# Designing a minibinder for a TfoX N-terminal domain

A phenylalanine in a glycine-rich loop offers a large, oily ring for a binder to gather around. It belongs to our target, a TfoX N-terminal domain-containing protein from Acetobacteraceae. All structures here are models, so read every effect on binding as a prediction, not a measurement.

Target sequence: MPVSRSFLELVLGMLAPLGPVPHRASFGGVALFHGERIFGIVTGDDRLFFRTDDATRPRFEAAGAEPFTYATRRQGGTRVVALSYSAPPETMFDDPDEFLEWARLGMAAAARAPATPKRKKKG

Starting binder, 67 residues: QNFFQFFYKRARQRFQRMLEQIQRNYRRKLRRARRRGLSEEEEKAVKEEFEIKVNQAFDAMFLFSDQ

Backbone model:
Amino acid sequence: MPVSRSFLELVLGMLAPLGPVPHRASFGGVALFHGERIFGIVTGDDRLFFRTDDATRPRFEAAGAEPFTYATRRQGGTRVVALSYSAPPETMFDDPDEFLEWARLGMAAAARAPATPKRKKKG
Amino acid sequence: QNFFQFFYKRARQRFQRMLEQIQRNYRRKLRRARRRGLSEEEEKAVKEEFEIKVNQAFDAMFLFSDQ
């Protein structure tokens, strides 16, 4: 399912006080950028996840945020892998200051994360 | 474009293959560390490397688009 245009516009509108937020659609999701770093992911079904790390994860967990999980299939069963992205409770959309607090935590975690290496060209 | 669902499935399948390779490497490294009797700190470092690699693989889907 693609990300709905109306939801993406809502998210970008709520982020506007932080300045420009570049974004890129790929493979059914939208990545939100802080500089060259991804700090948020928008998915179908009107979901928004912010980057987390060890410094911010306790605040996300205390609020009941849902970690972004991905199921992989392997011989004999399904394995679940959790990514370092979490969705705060939907009540954040009702409070612009709270929304921006979550977004700033995502930006800080993204800035602390190891850079993703550029792909080498084939020989 | 006409087959949005197929496009999403192809990306998911590609990510799944990348994850399987990362998981195999992680399990291999963890088994070797335990056989050598490495410290809890060394085992934690192997787990942290796995987490970094998984997130880098996910982020790369948006950073380096295919043509």
């Amino acid at each position: 399912m693609p990300v709905s245009r109306s939801f993406l516009e809502l998210v970008l509108g709520m982020l506007a006080p932080l300045g420009p937020v570049p974004h890129r659609a790929s493979f059914g999701g939208v990545a939100l950028f802080h500089g060259e770093r991804i700090f948020g992911i928008v998915t179908g079904d009107d979901r928004l996840f912010f980057r987390t790390d060890d410094a911010t994860r306790p605040r996300f967990e205390a609020a009941g945020a849902e970690p972004f999980t991905y199921a992989t299939r392997r011989q004999g069963g399904t394995r679940v892998v959790a990514l370092s992205y979490s969705a705060p409770p939907e009540t954040m959309f009702d409070d612009p200051d709270e929304f921006l607090e979550w977004a700033r935590l995502g930006m800080a975690a993204a800035a602390r994360a190891p850079a993703t290496p550029k792909r080498k060209k084939k020989g | 474009q006409n087959f949005f669902q197929f496009f999403y499935k192809r990306a998911r399948q590609r990510f799944q293959r990348m994850l399987e390779q990362i998981q195999r490497n992680y399990r291999r490294k963890l088994r070797r560390a335990r056989r050598r009797g490495l410290s809890e700190e060394e085992e934690k470092a192997v787990k942290e490397e796995f987490e970094i690699k998984v997130n880098q693989a996910f982020d790369a889907m948006f950073l380096f688009s295919d043509q």

The binder has two helices and a loop at each end. Its Phe7, Tyr8 and Ala11 surround that ring, target Phe27, while its second helix lies across target Ile38, Ile41 and Tyr85. Every substitution is in the binder, and each mutant is compared with the parent, the best design so far.

## Asn55→Leu

Problem: What happens when an amide in the second helix becomes a hydrocarbon of similar size?

Solution: The predicted effect is negative, so the parent stays. Asn55 hydrogen-bonds to the side chain and backbone of target Ser84. Leucine cannot, and rests against target Arg51 and Tyr85 instead. The nonpolar contact apparently does not repay the lost bonds.

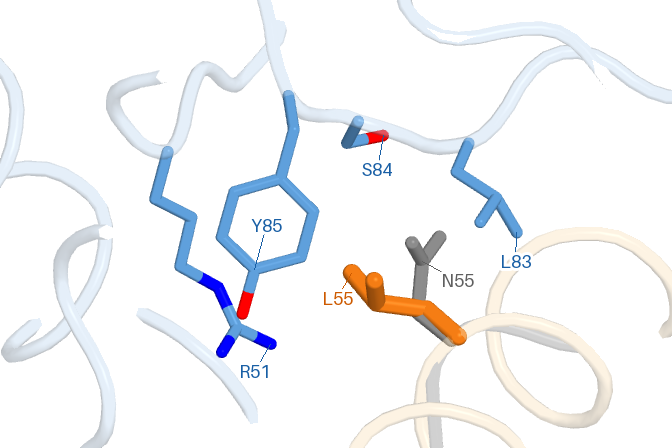
Asn55→Leu near target Arg51, Ser84 and Tyr85, with the old side chain gray, the new one orange and target residues blue. The close-ups each come from a single predicted structure, whose polar contacts are dashed; the text follows the consensus of the predictions, so the two can differ.

## Gln23→Met and Arg27→Asp

Problem: How does the first helix respond to a greasier side chain and a reversed charge?

Solution: Computed binding goes up, and this mutant becomes the parent. Arg27 sat close to target Arg74 and Arg79, positive against positive, whereas Asp27 forms a salt bridge with Arg79. Gln23 only grazed target Val81, but Met23 lies against target Thr72 and Arg79. Binder Gln16 also gains hydrogen bonds to target Tyr70 and Thr72. Turning repulsion into attraction is a plausible cause, though neither substitution is tested alone.

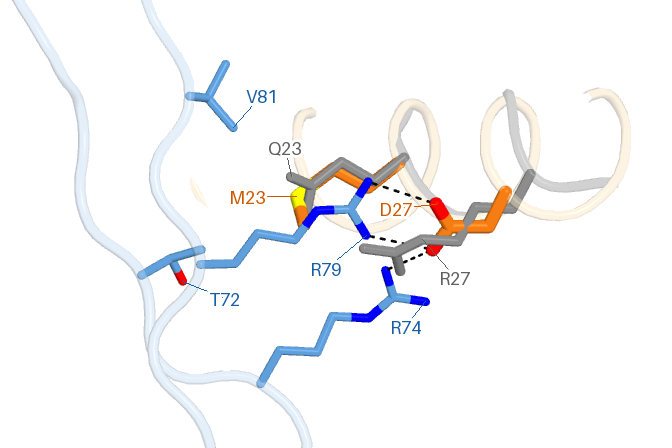
Gln23→Met and Arg27→Asp with target Thr72, Arg74, Arg79 and Val81.

## Phe4→Met and Asn55→Asp

Problem: What comes of a flexible chain in the N-terminal loop and an acid at position 55?

Solution: The pair is predicted to be harmless but no help, and is not kept. Met4 retains the old ring's contact with target Tyr70 and adds target Phe68. Unlike leucine, Asp55 preserves the bonds to target Ser84. It also forms a salt bridge with target Arg51, a reminder that extra contacts need not bring a gain.

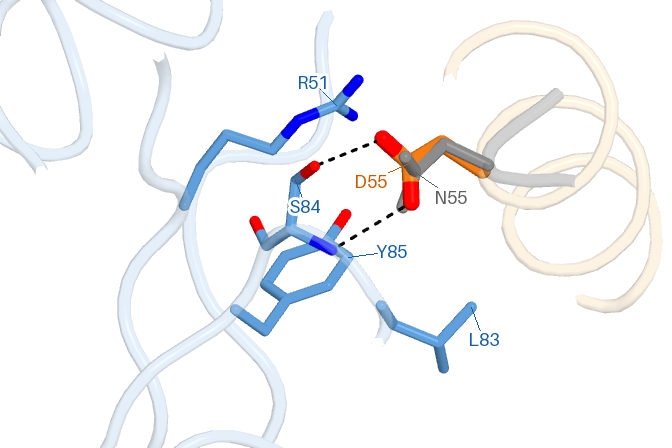
Asn55→Asp among target Arg51, Leu83, Ser84 and Tyr85.

## Phe3→His, Phe4→Met and Val46→Ile

Problem: How does Met4 fare with a polar ring beside it and a larger residue in the second helix?

Solution: The modelled interaction gets stronger, and all three substitutions carry forward. Phe3 simply leaned on target Phe68. His3 keeps that contact, reaches target Phe49, and hydrogen-bonds to target Glu66 and Thr69, pairing with the Thr69 backbone too. Met4 again spans target Phe68 and Tyr70, while position 46 has no lasting contact before or after. Histidine seems suited to this partly aromatic, partly polar patch, but its share is not isolated.

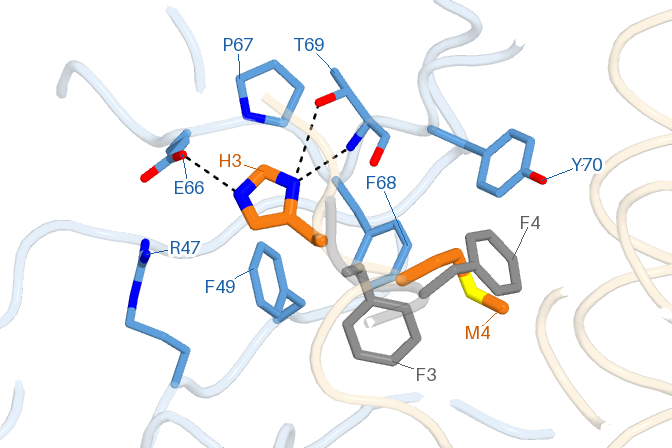
Phe3→His and Phe4→Met beside target Phe49, Glu66, Phe68, Thr69 and Tyr70.

## His3→Met, Val54→Met and Asn55→His

Problem: What if position 3 gives up its ring while positions 54 and 55 grow?

Solution: This mutant is far less likely to bind, by the model, and is dropped. Met3 keeps the backbone pairing with target Thr69 but loses the side-chain hydrogen bonds there and to target Glu66. Met54 touches target Val81 and Leu83 as valine did, and His55 still bonds to target Ser84, adding Arg51. Binder Gln16 loses its hydrogen bonds. Lost polar contacts and crowding could both contribute.

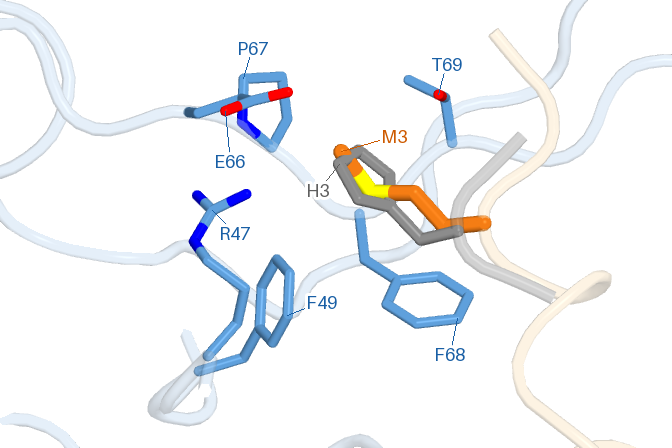
His3→Met near target Phe49, Glu66, Phe68 and Thr69.

## Arg24→Glu, Phe64→Tyr and Asp66→Asn

Problem: What follows from another charge reversal in the first helix, plus two conservative changes near the C-terminus?

Solution: Computed binding holds about level, and the parent stays. Glu24 makes a salt bridge with target Arg74, where arginine had no lasting partner. Tyr64 bonds to the backbone of target Thr116 and stays against Lys118 but leaves Pro117. Asn66 loses the aspartate's contact with target Phe27. Gains and losses may cancel.

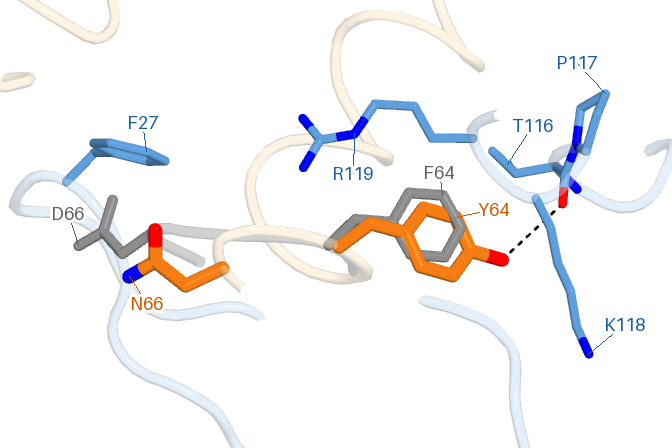
Phe64→Tyr and Asp66→Asn with target Phe27, Thr116, Pro117 and Lys118.

## Phe6→Ala

Problem: What does trimming this loop residue to a methyl group do?

Solution: The predicted effect is neutral, and the mutant is not adopted. Phe6 lies over target Gly44 and Asp45, which alanine merely brushes. A glycine and an acid offer a ring little hydrophobic surface, which may explain why it is dispensable.

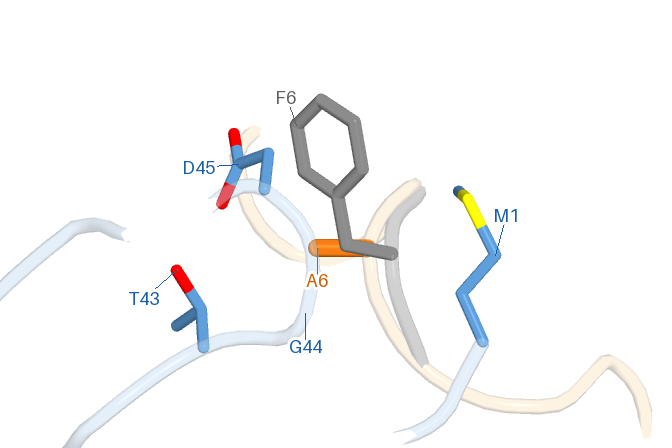
Phe6→Ala near target Met1, Thr43, Gly44 and Asp45.

## Phe7→Thr, Arg24→Leu and Ala60→Phe

Problem: What if the N-terminal loop loses a ring and both helices gain a hydrophobic residue?

Solution: Computed binding goes down sharply, so the parent stands. Phe7 nestles among target Phe27, Gly29, Thr43 and Phe68, while Thr7 holds none of them. Neighbouring binder residues lose contacts too, including His3 with target Phe49. Leu24 only skims target Arg74, and Phe60 settles against target Thr116. Removing Phe7 is the likeliest cause, though the other substitutions may share the blame.

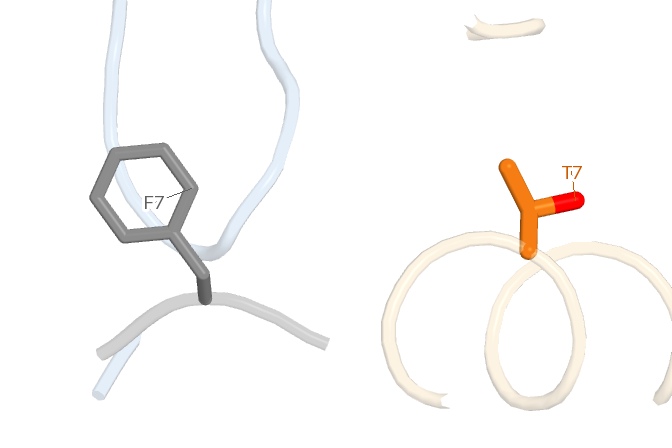
Phe7→Thr, with the old binder laid onto the new pose and no target residue close enough to draw.

## Phe62→Ile

Problem: How does a smaller, branched side chain do late in the second helix?

Solution: The substitution is predicted to be helpful, and the mutant becomes the parent. Phe62 touches target Ser26, Gly29, Val30, Ala31, Ile38 and Ile41, and its backbone bonds to target Arg24. Ile62 contacts just target Phe27 and Ile38. However, binder Tyr8 and Ser65 now reach target Ser26, the latter with a hydrogen bond. The smaller residue may let this target loop fit more comfortably.

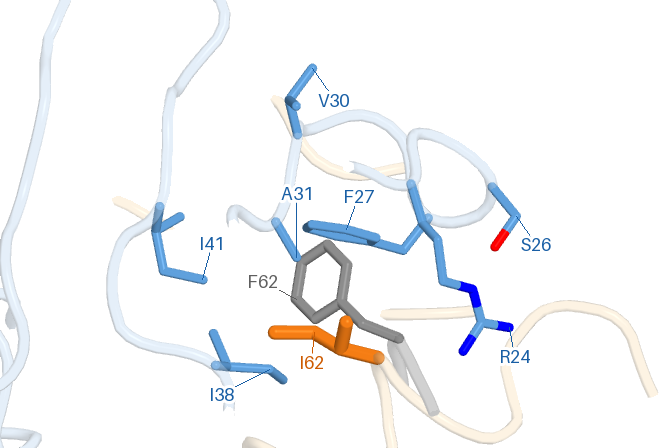
Phe62→Ile among target Arg24, Ser26, Phe27, Ala31, Ile38 and Ile41.

## Ser65→Glu

Problem: What does a longer, charged side chain do in the C-terminal loop?

Solution: The modelled interaction is essentially unchanged, and Ser65 stays. Glutamate keeps the hydrogen bond to target Ser26 but gives up serine's snug contact with Ser26 and Phe27, which appears to matter little.

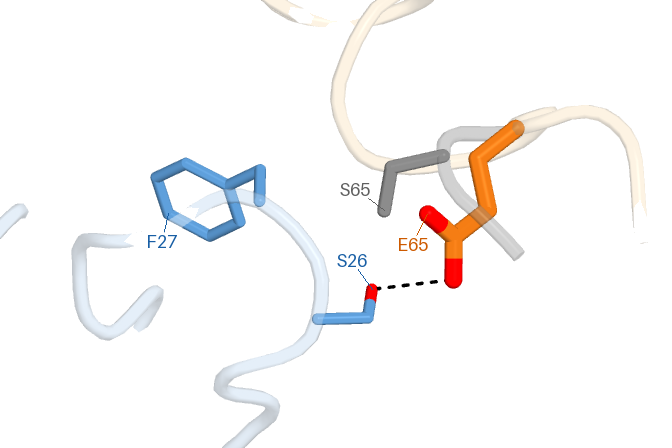
Ser65→Glu beside target Ser26 and Phe27.

## Arg14→Tyr

Problem: Does an aromatic ring in place of this first-helix charge make a difference?

Solution: Computed binding hardly moves, and the parent is retained. Arg14 has no lasting target contact, and Tyr14 only grazes target Arg119. Binder Ser65 lets go of target Ser26 and Phe27 while binder Asp66 moves against Ser26, suggesting that the tail can rearrange cheaply.

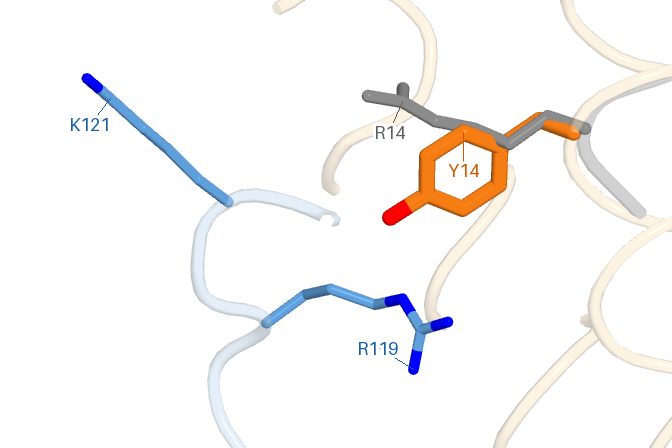
Arg14→Tyr with target Arg119 and Lys121.

## Arg14→Asn, Phe15→Tyr and Ser65→Pro

Problem: What results from two first-helix substitutions and a proline in the tail?

Solution: The combination is predicted to be harmful and is set aside. Asn14 stays clear of the target, and Tyr15 meets target Tyr70 as phenylalanine did. Pro65 touches target Phe27 but loses the bond to Ser26. That bond also vanished with Arg14→Tyr at no clear cost, so it is an unlikely sole cause. Proline's rigid backbone may matter more, since binder Ile62 leaves target Phe27 and binder Leu63 loses its backbone bond to target Arg24.

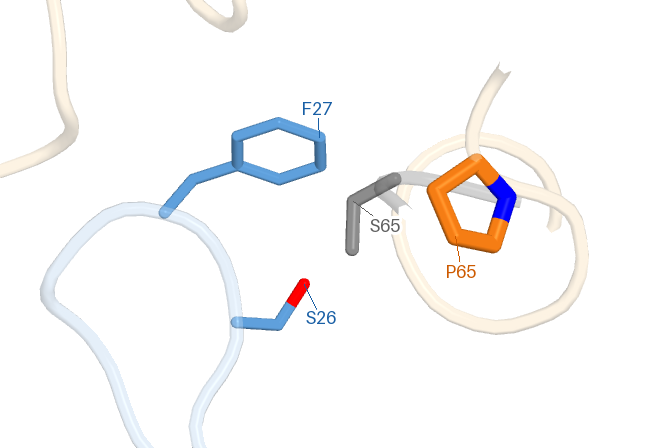
Ser65→Pro beside target Ser26 and Phe27.

## Phe6→Leu, Leu19→Met and Phe58→Leu

Problem: What happens when three hydrophobic residues are exchanged for other hydrophobic ones?

Solution: The modelled interaction gets weaker, leaving the parent in place. Leu6 keeps its backbone bond to target Met1 and shifts from Gly44 toward Thr43. Met19 touches target Tyr70 and Val81 as before, though binder Gln16 loses its hydrogen bonds. Leu58 holds target Leu83 and Tyr85 but no longer reaches Ile41 or Phe68. Since position 6 tolerated alanine, suspicion falls on positions 58 and 19.

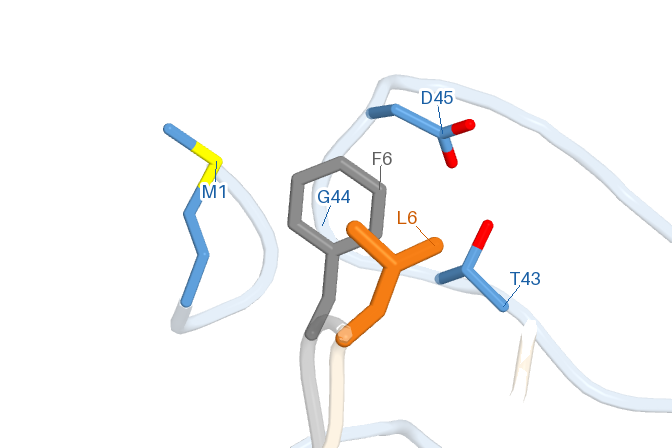
Phe6→Leu near target Met1, Thr43, Gly44 and Asp45.

## Arg24→Met

Problem: What does removing this first-helix charge do on its own?

Solution: The predicted effect is negligible, and Arg24 remains. Both side chains only skim target Arg74, probably too loosely for the charge to count for much.

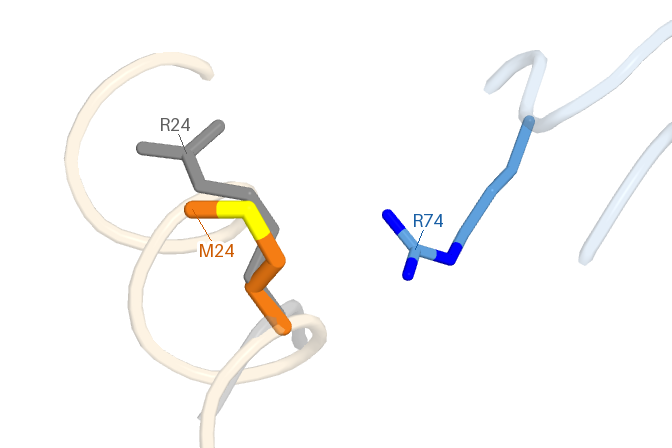
Arg24→Met near target Arg74.

## Asn2→Gln, Asn55→Leu and Gln56→Ser

Problem: How does Leu55 fare with a shorter neighbour and a longer amide near the N-terminus?

Solution: The mutant is less likely to bind, by the model, and is not kept. Leu55 again forfeits the bonds to target Ser84. Ser56 loses glutamine's bond to the backbone of target Ala115 and most of its contact with Pro117. Gln2 drops an already faint contact, and binder His3 loses side-chain bonds to target Thr69. The result agrees with Asn55→Leu alone.

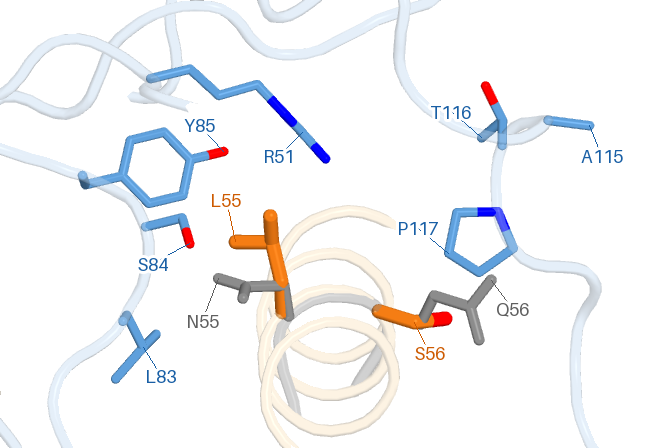
Asn55→Leu and Gln56→Ser with target Arg51, Ser84, Tyr85, Ala115 and Pro117.

## Leu19→Met and Met61→Phe

Problem: What comes of a methionine in the first helix and an added ring in the second?

Solution: The predicted effect is strongly negative, and the parent stays. Met19 keeps contact with target Tyr70 and Val81, and Phe61 presses on target Phe27, which methionine only brushed. Meanwhile binder Gln16 loses its hold on target Tyr70, and binder Gln56 its bond to target Ala115. Both bonds also broke in the other Met19 mutant, so that residue or the added bulk may shift the helices. The contacts do not fully explain so large a drop.

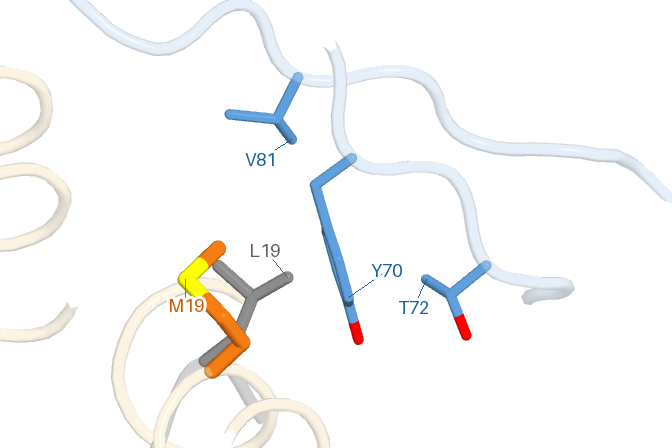
Leu19→Met among target Tyr70, Thr72 and Val81.

## The final design

The best design is the Phe62→Ile mutant, which also carries Phe3→His, Phe4→Met, Gln23→Met, Arg27→Asp and Val46→Ile. It is predicted to bind far better than the start, and its modelled interface is confident.

Final sequence: QNHMQFFYKRARQRFQRMLEQIMRNYDRKLRRARRRGLSEEEEKAIKEEFEIKVNQAFDAMILFSDQ

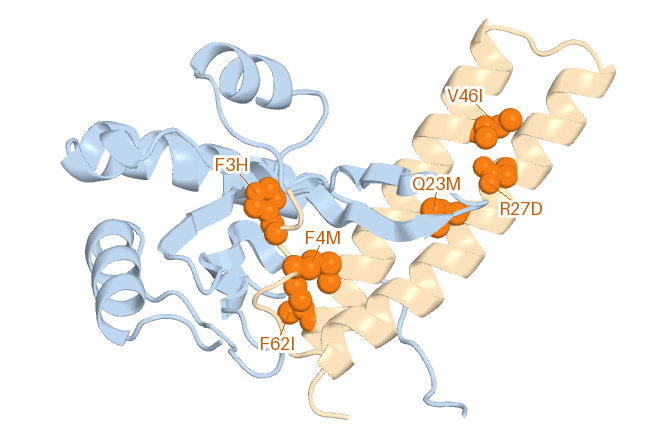
The final complex, with the target pale blue, the binder pale orange and side chains that differ from the start as orange spheres.

## What this target wants

The predictions favor a hydrophobic centre with specific polar partners around it. In the centre, they favor binder Phe7 between target Phe27 and Phe68, and Phe58 reaching target Ile41, Phe68, Leu83 and Tyr85, although both were changed only alongside other residues. At binder position 62, isoleucine is preferred to phenylalanine.

Around that centre, they favor binder His3 bonding to target Glu66 and Thr69, and Met23 with an acidic residue 27 facing target Arg74 and Arg79. Binder position 55 suits asparagine, or perhaps aspartate, bonded to target Ser84. The best design also keeps binder Gln16 bonded to target Tyr70 and Thr72, Gln56 to target Ala115, and Asp59 to target Arg51 and Tyr85.

Binder positions 6, 14 and 24 look tolerant, and 65 accepts glutamate. The predictions argue against leucine at 55 and, with less certainty, against arginine at 27, smaller residues at 7 or 58, methionine at 3 or 19, added rings at 60 or 61, and proline at 65.